# Shaping a minibinder for a YCII-related protein

A methionine on one of the target's helices offers its flexible, oily side chain at the center of this site, with charged residues and loops nearby. The target is a YCII-related domain-containing protein from Actinomycetota, and the binder is a helical miniprotein of 77 residues.

Target sequence: MTKYVLMFHGGGSPEEPSPDVMERWMAWFGKLGNAVVDMGAPFGASASIASDGTPSEGTGPDPANGYTVIEAANLHDAVVMAKGCPGLGSGGSVKLYEAIQIG

Starting binder: SEEELEEIYRESLYEVAYVLEDAKKGKLSKEETIEELEYYINLMEEVKRRSKDEELAEDIEGFIGFLEFQLRLVKSQ

Predicted structure:
Amino acid sequence: MTKYVLMFHGGGSPEEPSPDVMERWMAWFGKLGNAVVDMGAPFGASASIASDGTPSEGTGPDPANGYTVIEAANLHDAVVMAKGCPGLGSGGSVKLYEAIQIG
Amino acid sequence: SEEELEEIYRESLYEVAYVLEDAKKGKLSKEETIEELEYYINLMEEVKRRSKDEELAEDIEGFIGFLEFQLRLVKSQ
Repeated sequence: MTKYVLMFHGGGSPEEPSPDVMERWMAWFGKLGNAVVDMGAPFGASASIASDGTPSEGTGPDPANGYTVIEAANLHDAVVMAKGCPGLGSGGSVKLYEAIQIG
Repeated sequence: SEEELEEIYRESLYEVAYVLEDAKKGKLSKEETIEELEYYINLMEEVKRRSKDEELAEDIEGFIGFLEFQLRLVKSQ
């Protein structure tokens, strides 16, 4: 099993999700079961640091809104699992990254 | 009834979201969080056992797996 970091982008992002939205997210996590390594969190403040060490506010266009970490046998399975994400229906998108085990 | 069992499941999804959020904020101790997660695991096992709806039972089985994993994470802290 390999870990995949799911980065959530775009869509509606109210500061406080409705009870219905929270139920849909928890139902998705429930369907994934023990494949959910880290339920994650919505993102707050962000910053960037240039190669010369210069900091700036934010991370550029199309910032990530939050993350989740899952385990799957391969990228294809991770994509299938991610398609259930509630955020997709409101104009959001999900970017998946394999977390390669180093050492 | 099956409708009542499904309602208990949906309410538990919502309530567990707050349990986990409160735990992250430090509003629940480790021991309190373990007790809450164990309560919902037991409740979900009972709802699953009573349900005649195969789809609901499969959803609850997944949720129990999620809860058991969260419980292991908390205990390892």

Every structure and outcome here comes from computer modelling, and none is measured. Each step makes one or more replacements in the running best, the most favored binder up to that point.

## Step 1: Y14E+D59N+L73F

Binder Y14 rests on target P19 and E23, binder D59 forms a salt bridge with target K31, and binder L73 grazes target V37. True or false: Y14E+D59N+L73F would outperform the starting design in binding the target.

Prediction: False, it would underperform, and the starting design stays. The variant cannot be placed reliably. Repulsion from target E23 or the removal of D59's charge may contribute.

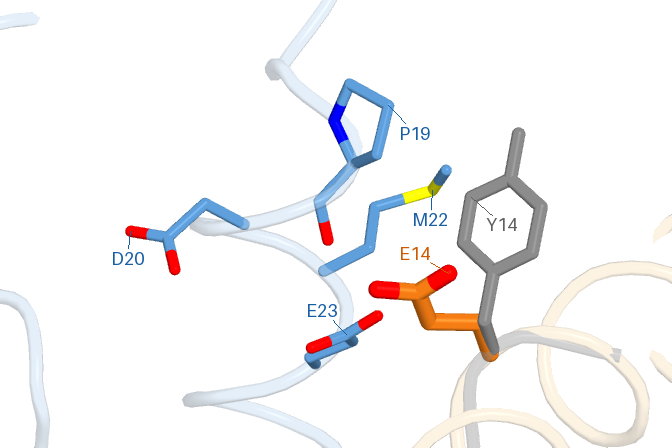
Y14E overlaid on the earlier pose, with the old side chain gray, the new one orange, and target P19, D20, M22 and E23 blue. Each close-up shows one of several predicted models, with close polar atoms joined by dashes; the description keeps to bonds found in a majority of the models.

## Step 2: L13I

Binder L13, on helix 1, lies against the target's central methionine, M26, and its neighbor A27. Briefly: L13I and binding?

Prediction: Impairs it, so leucine stays. No dependable arrangement emerges. Isoleucine branches closer to the backbone, which may fit poorly where two helices meet.

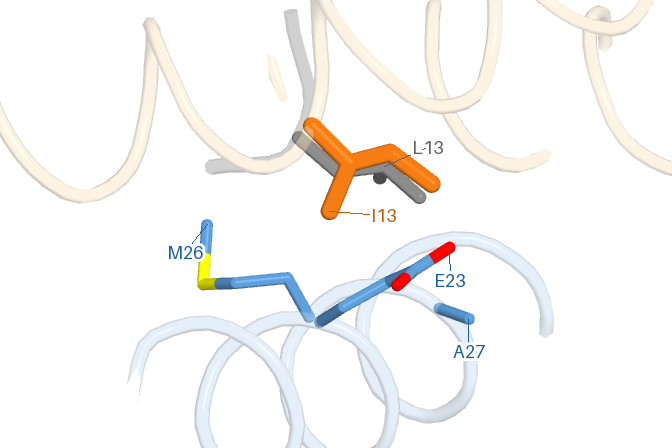
L13I beside target E23, M26 and A27.

## Step 3: Y14R

Binder Y14 reaches from helix 1 to target P19 and E23. What happens to binding in the Y14R variant?

Prediction: It likely goes up, and Y14R joins the running best. Arginine keeps both contacts and adds a salt bridge to target E23. Its long stem probably substitutes for the ring while its positive tip complements the acid.

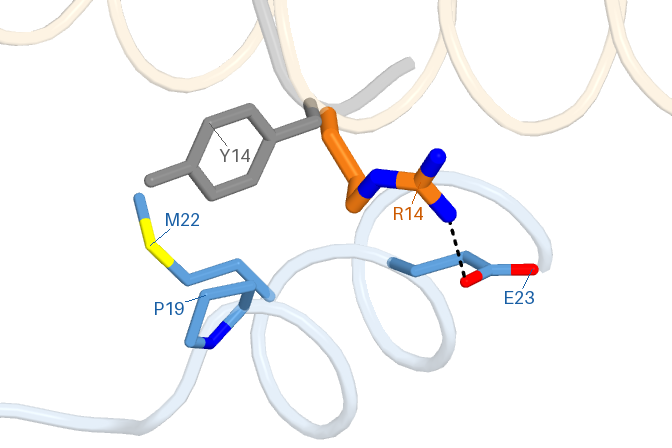
Y14R with target P19, M22 and E23.

## Step 4: F69V

Binder F69, on helix 3, covers target loop residues N34, V36 and V37. True or false: F69V would bind better than the running best.

Prediction: True, by a wide margin, and it is carried forward. Valine retains only the contact with target N34. The contacts alone do not explain the gain, though a smaller side chain may let the helix settle more comfortably.

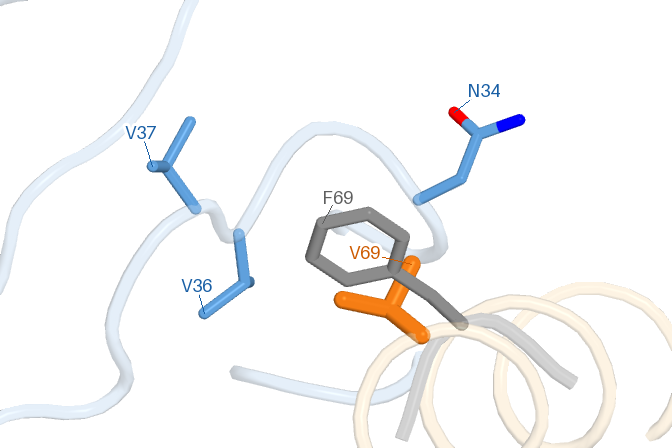
F69V with target N34, V36 and V37.

## Step 5: D59N

Binder D59, on helix 3, pairs its negative charge with target K31. Briefly: D59N and binding?

Prediction: Impairs it greatly, so aspartate stays. The binder moves, and its asparagine only brushes target E23. Binder Y9 gains a hydrogen bond to that glutamate, while binder L13 and R14 leave target A27 and P19, respectively. The charge may help set the binder's position.

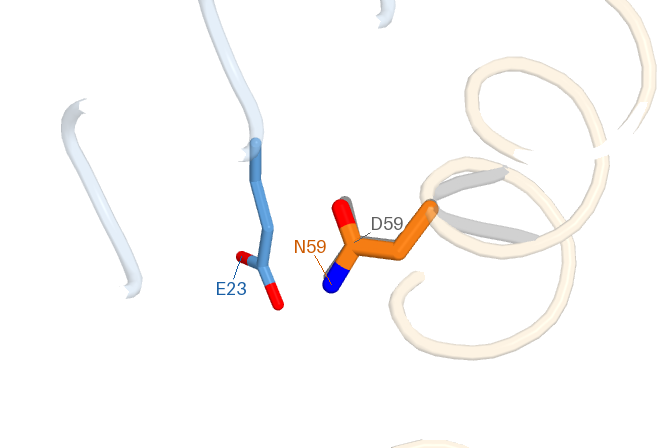
D59N near target E23, with the old binder overlaid on the new pose.

## Step 6: F63W+G65S+F66D

On helix 3, binder F63 meets target G30, with a hydrogen bond between their backbones, and binder G65 skims target G33 and N34. Binder F66 nestles among target M26, F29, G33, V36 and M39. What happens to binding with F63W+G65S+F66D?

Prediction: It likely falls sharply, and none of these is kept. The binder finds no convincing placement. Burying aspartate in an oily patch is a plausible cause, though its effect is not isolated.

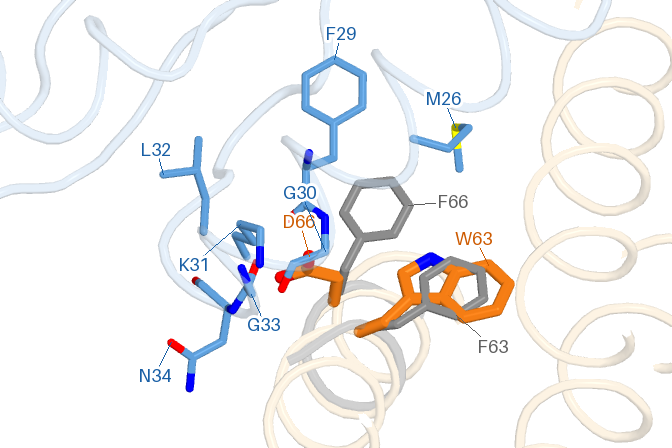
F66D and F63W overlaid on the earlier pose, near target M26, F29, G30 and G33.

## Step 7: R10L+G62Y+F66A

Binder R10 forms a salt bridge with target E23, binder G62 lightly meets target G30 and G33, and binder F66 fills the hydrophobic patch. True or false: R10L+G62Y+F66A would outperform the running best.

Prediction: False, it would bind far worse and is dropped. Its position is uncertain. The lost charge, crowding by tyrosine and a gap left by alanine could each contribute.

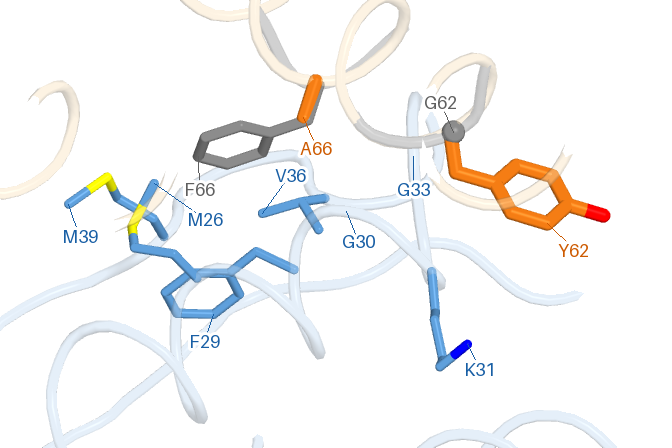
F66A and G62Y overlaid on the earlier pose, near target M26, F29, G30, G33 and M39.

## Step 8: L20G+K24Q+F63L

Binder L20 leans on target M39, binder K24 hydrogen-bonds to the backbone of target G40, and binder F63 lies over target G30. Briefly: L20G+K24Q+F63L and binding?

Prediction: Impairs it, and the running best stands. In a displaced binder, G20 and Q24 make no lasting contact, and L63 only grazes target M26. Reduced hydrophobic surface may be responsible, and glycine may also loosen helix 1.

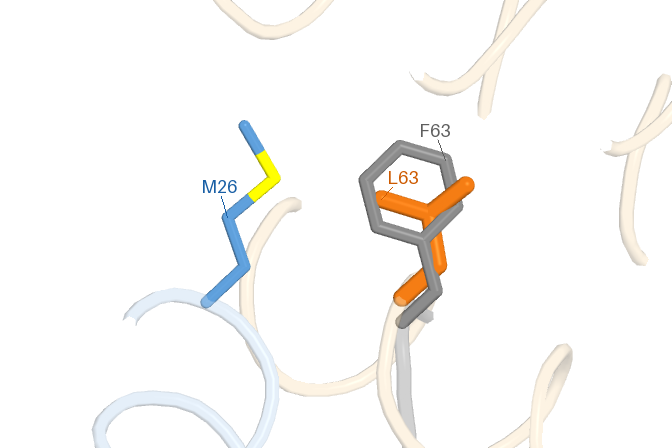
F63L near target M26, with the old binder overlaid on the new pose.

## Step 9: Y18L

Binder Y18, on helix 1, sits against target M22. What happens to binding in the Y18L variant?

Prediction: It likely stays put, and the replacement is not adopted. Leucine meets the same methionine, suggesting that nonpolar surface matters more here than the ring or its hydroxyl.

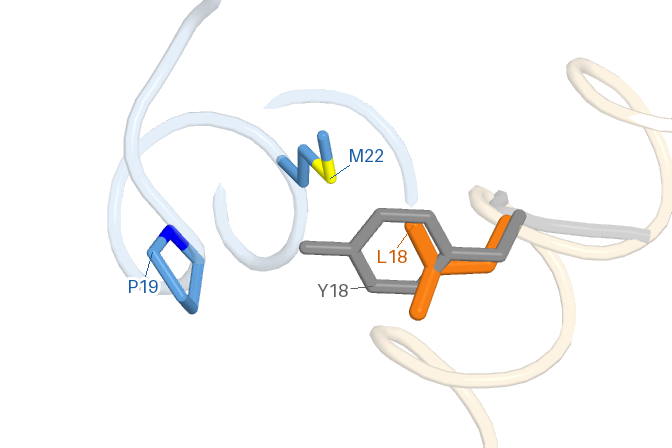
Y18L with target P19 and M22.

## Step 10: A17G+Y18F+K24R

Along helix 1, binder A17 touches target M22 and M26, binder Y18 touches target M22, and binder K24 bonds to the backbone of target G40. True or false: A17G+Y18F+K24R would bind better than the running best.

Prediction: True, and all three are carried forward. Binder G17 only skims the methionines, but F18 spans target P19 and M22, and binder R24 rests on target P42. Target E16 gains a salt bridge with binder K25, although the like-charged binder E21 also comes close. A smaller residue 17 may let the helix approach these loops, but no single replacement can take the credit.

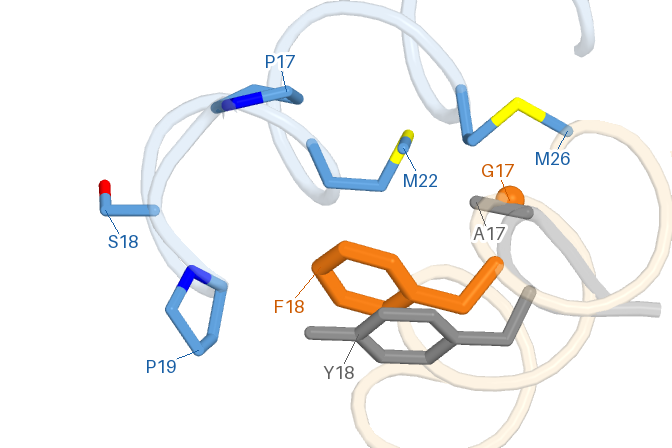
Y18F and A17G with target P17, S18, P19, M22 and M26.

## Step 11: G17W+F66R+V69M

Binder G17 faces target M22 and M26, binder F66 occupies the hydrophobic patch, and binder V69 contacts target N34. Briefly: G17W+F66R+V69M and binding?

Prediction: Impairs it severely, so the variant is set aside. No trustworthy complex emerges. Arginine's charge probably suits the patch poorly, and added bulk at the other two positions could crowd the interface.

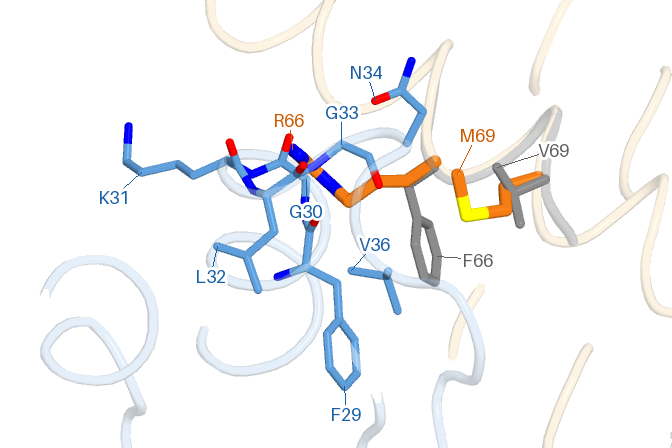
F66R and V69M overlaid on the earlier pose, near target F29, G33, N34 and V36.

## Step 12: L20F+R24K+F66Y

Binder L20 and R24 meet target loop residues M39 and P42, respectively, while binder F66 sits in its patch. What happens to binding with L20F+R24K+F66Y?

Prediction: It likely drops steeply, leaving the running best unchanged. The binder docks differently, with no stable contact from its F20 or K24. Tyrosine keeps target M26, F29 and M39 but loses G33 and V36. Its hydroxyl may be costly to bury, or the larger residue 20 may force the move.

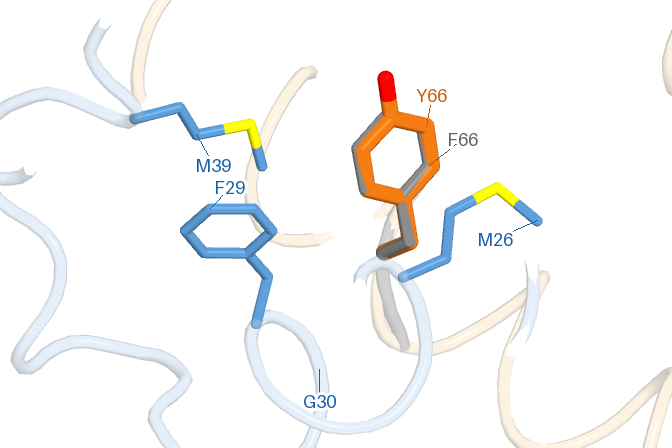
F66Y with target M26, F29, G30 and M39, the old binder overlaid on the new pose.

## Step 13: Q70I

Binder Q70, on helix 3, makes only glancing contact with target V36 and M39. True or false: Q70I would outperform the running best.

Prediction: False, it would bind much worse, and glutamine stays. The variant has no reliable placement. Such faint original contacts do not explain so large a loss, though isoleucine's branched shape may fit badly beside the loop.

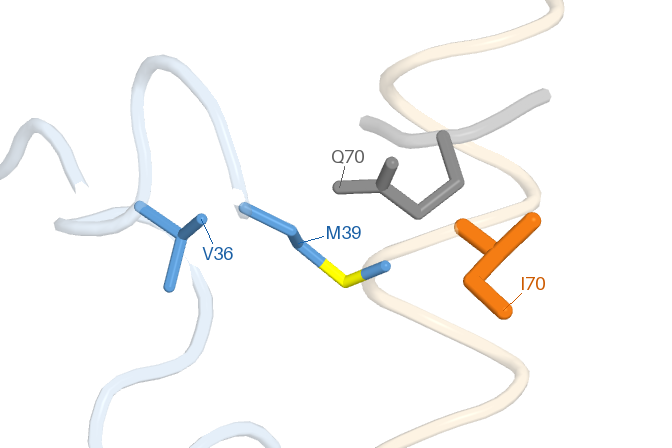
Q70I with target V36 and M39.

## Step 14: G62A

Binder G62, on helix 3, just reaches target G30 and G33. Briefly: G62A and binding?

Prediction: No appreciable effect, so glycine stays. Alanine contacts target K31 and binder F66 adds target G30, but binder D59 loses its salt bridge to that lysine. These changes may cancel, which suggests that the bridge alone does not account for step 5.

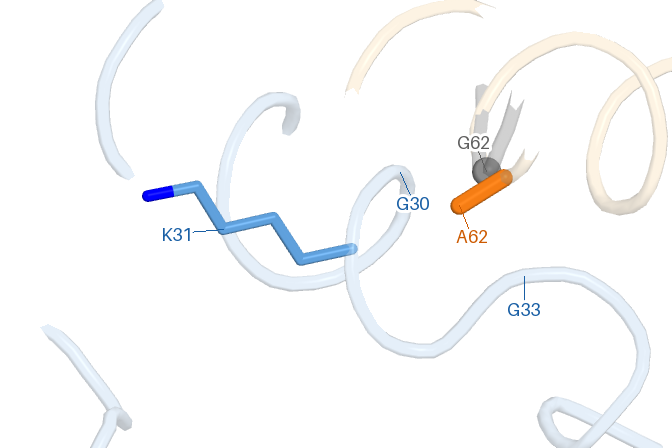
G62A with target G30, K31 and G33.

## Step 15: R10H+L13I+Q70K

Binder R10 pairs with target E23, binder L13 lies against target E23, M26 and A27, and binder Q70 brushes target V36 and M39. What happens to binding with R10H+L13I+Q70K?

Prediction: It likely goes far down, and nothing is kept. The binder slides, leaving histidine without a steady partner, isoleucine on target M26 alone and lysine on target M39. Binder R14 also loses target E23, which now hydrogen-bonds to binder Y9 and lies near the like-charged binder D59. Losing both salt bridges to this glutamate probably hurts, and L13I is already unfavorable alone.

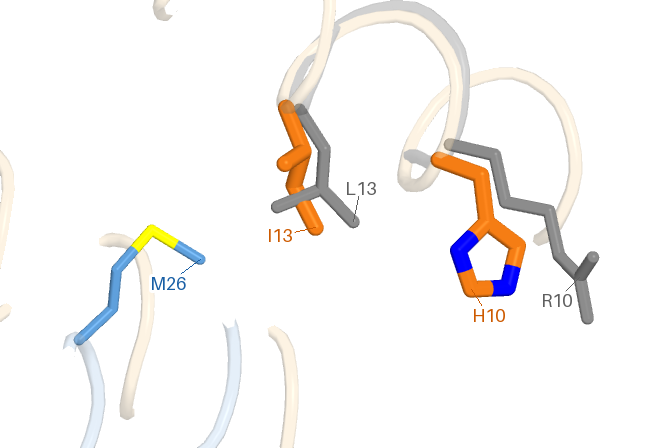
L13I and R10H with target M26, the old binder overlaid on the new pose.

## Step 16: R10K+G17Y+F66N

Binder R10 bridges to target E23, binder G17 skims target M22 and M26, and binder F66 fills the hydrophobic patch. True or false: R10K+G17Y+F66N would bind better than the running best.

Prediction: False, it would fall far short and is discarded. Lysine preserves the salt bridge, and tyrosine meets target P17, M22 and M26 while hydrogen-bonding to the backbone of target P14. Asparagine, however, keeps only target F29 and G33, and binder F18 and K25 lose target P19 and E16, respectively. The poorly filled patch and these losses plausibly outweigh the new contacts.

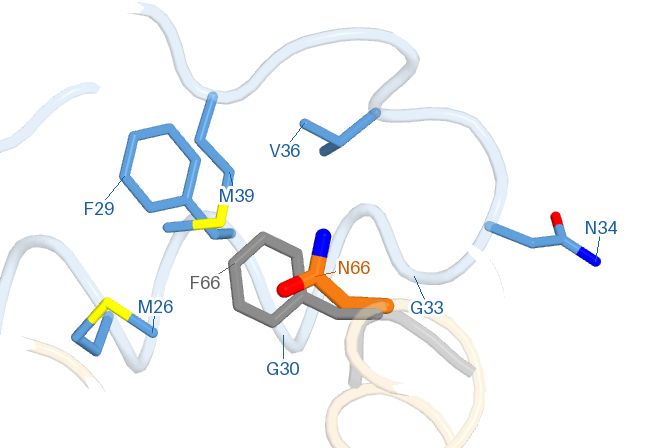
F66N with target M26, F29, G33, V36 and M39.

## Which design comes out ahead?

The overall best carries Y14R+A17G+Y18F+K24R+F69V, from steps 3, 4 and 10. It is predicted to bind far better than the start, with a confidently modelled interface.

Final binder: SEEELEEIYRESLREVGFVLEDARKGKLSKEETIEELEYYINLMEEVKRRSKDEELAEDIEGFIGFLEVQLRLVKSQ

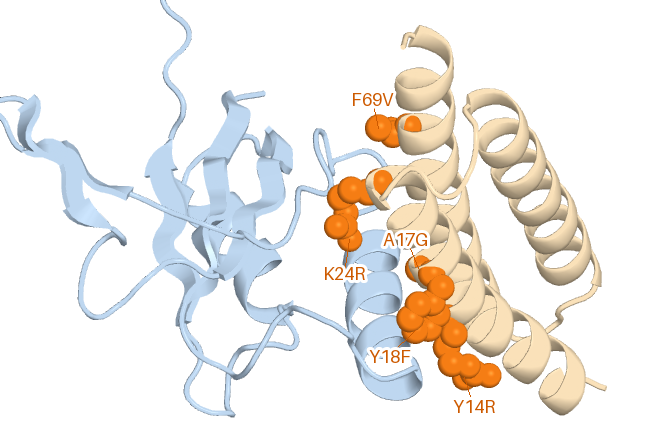
The whole final complex, with the target pale blue, the binder pale orange and side chains that differ from the start as orange spheres.

## What does this target want from a binder?

The predictions favor a hydrophobic center built around target M26. Binder L13 and V16 meet it from helix 1, while binder F66 reaches from helix 3 into the patch it forms with target F29, G33, V36 and M39. Every variant replacing F66 fares far worse, although each also carries other replacements. Nonpolar binder residues extend this center: phenylalanine or leucine at 18 against target M22, L20 against target M39, and F63 against target G30.

At the rim, the predictions favor complementary charges: binder R10 and R14 for target E23, binder D59 near target K31, and binder K25 for target E16. They also prefer compact valine to phenylalanine at binder position 69, while binder G17 and R24 are supported only as a group with F18.

The modelled results argue against isoleucine at binder positions 13 and 70, neutral asparagine at 59, and probably small, polar or charged side chains at 66. Fit appears to matter more than sheer contact, since the largest predicted gain comes from a side chain that touches less of the target.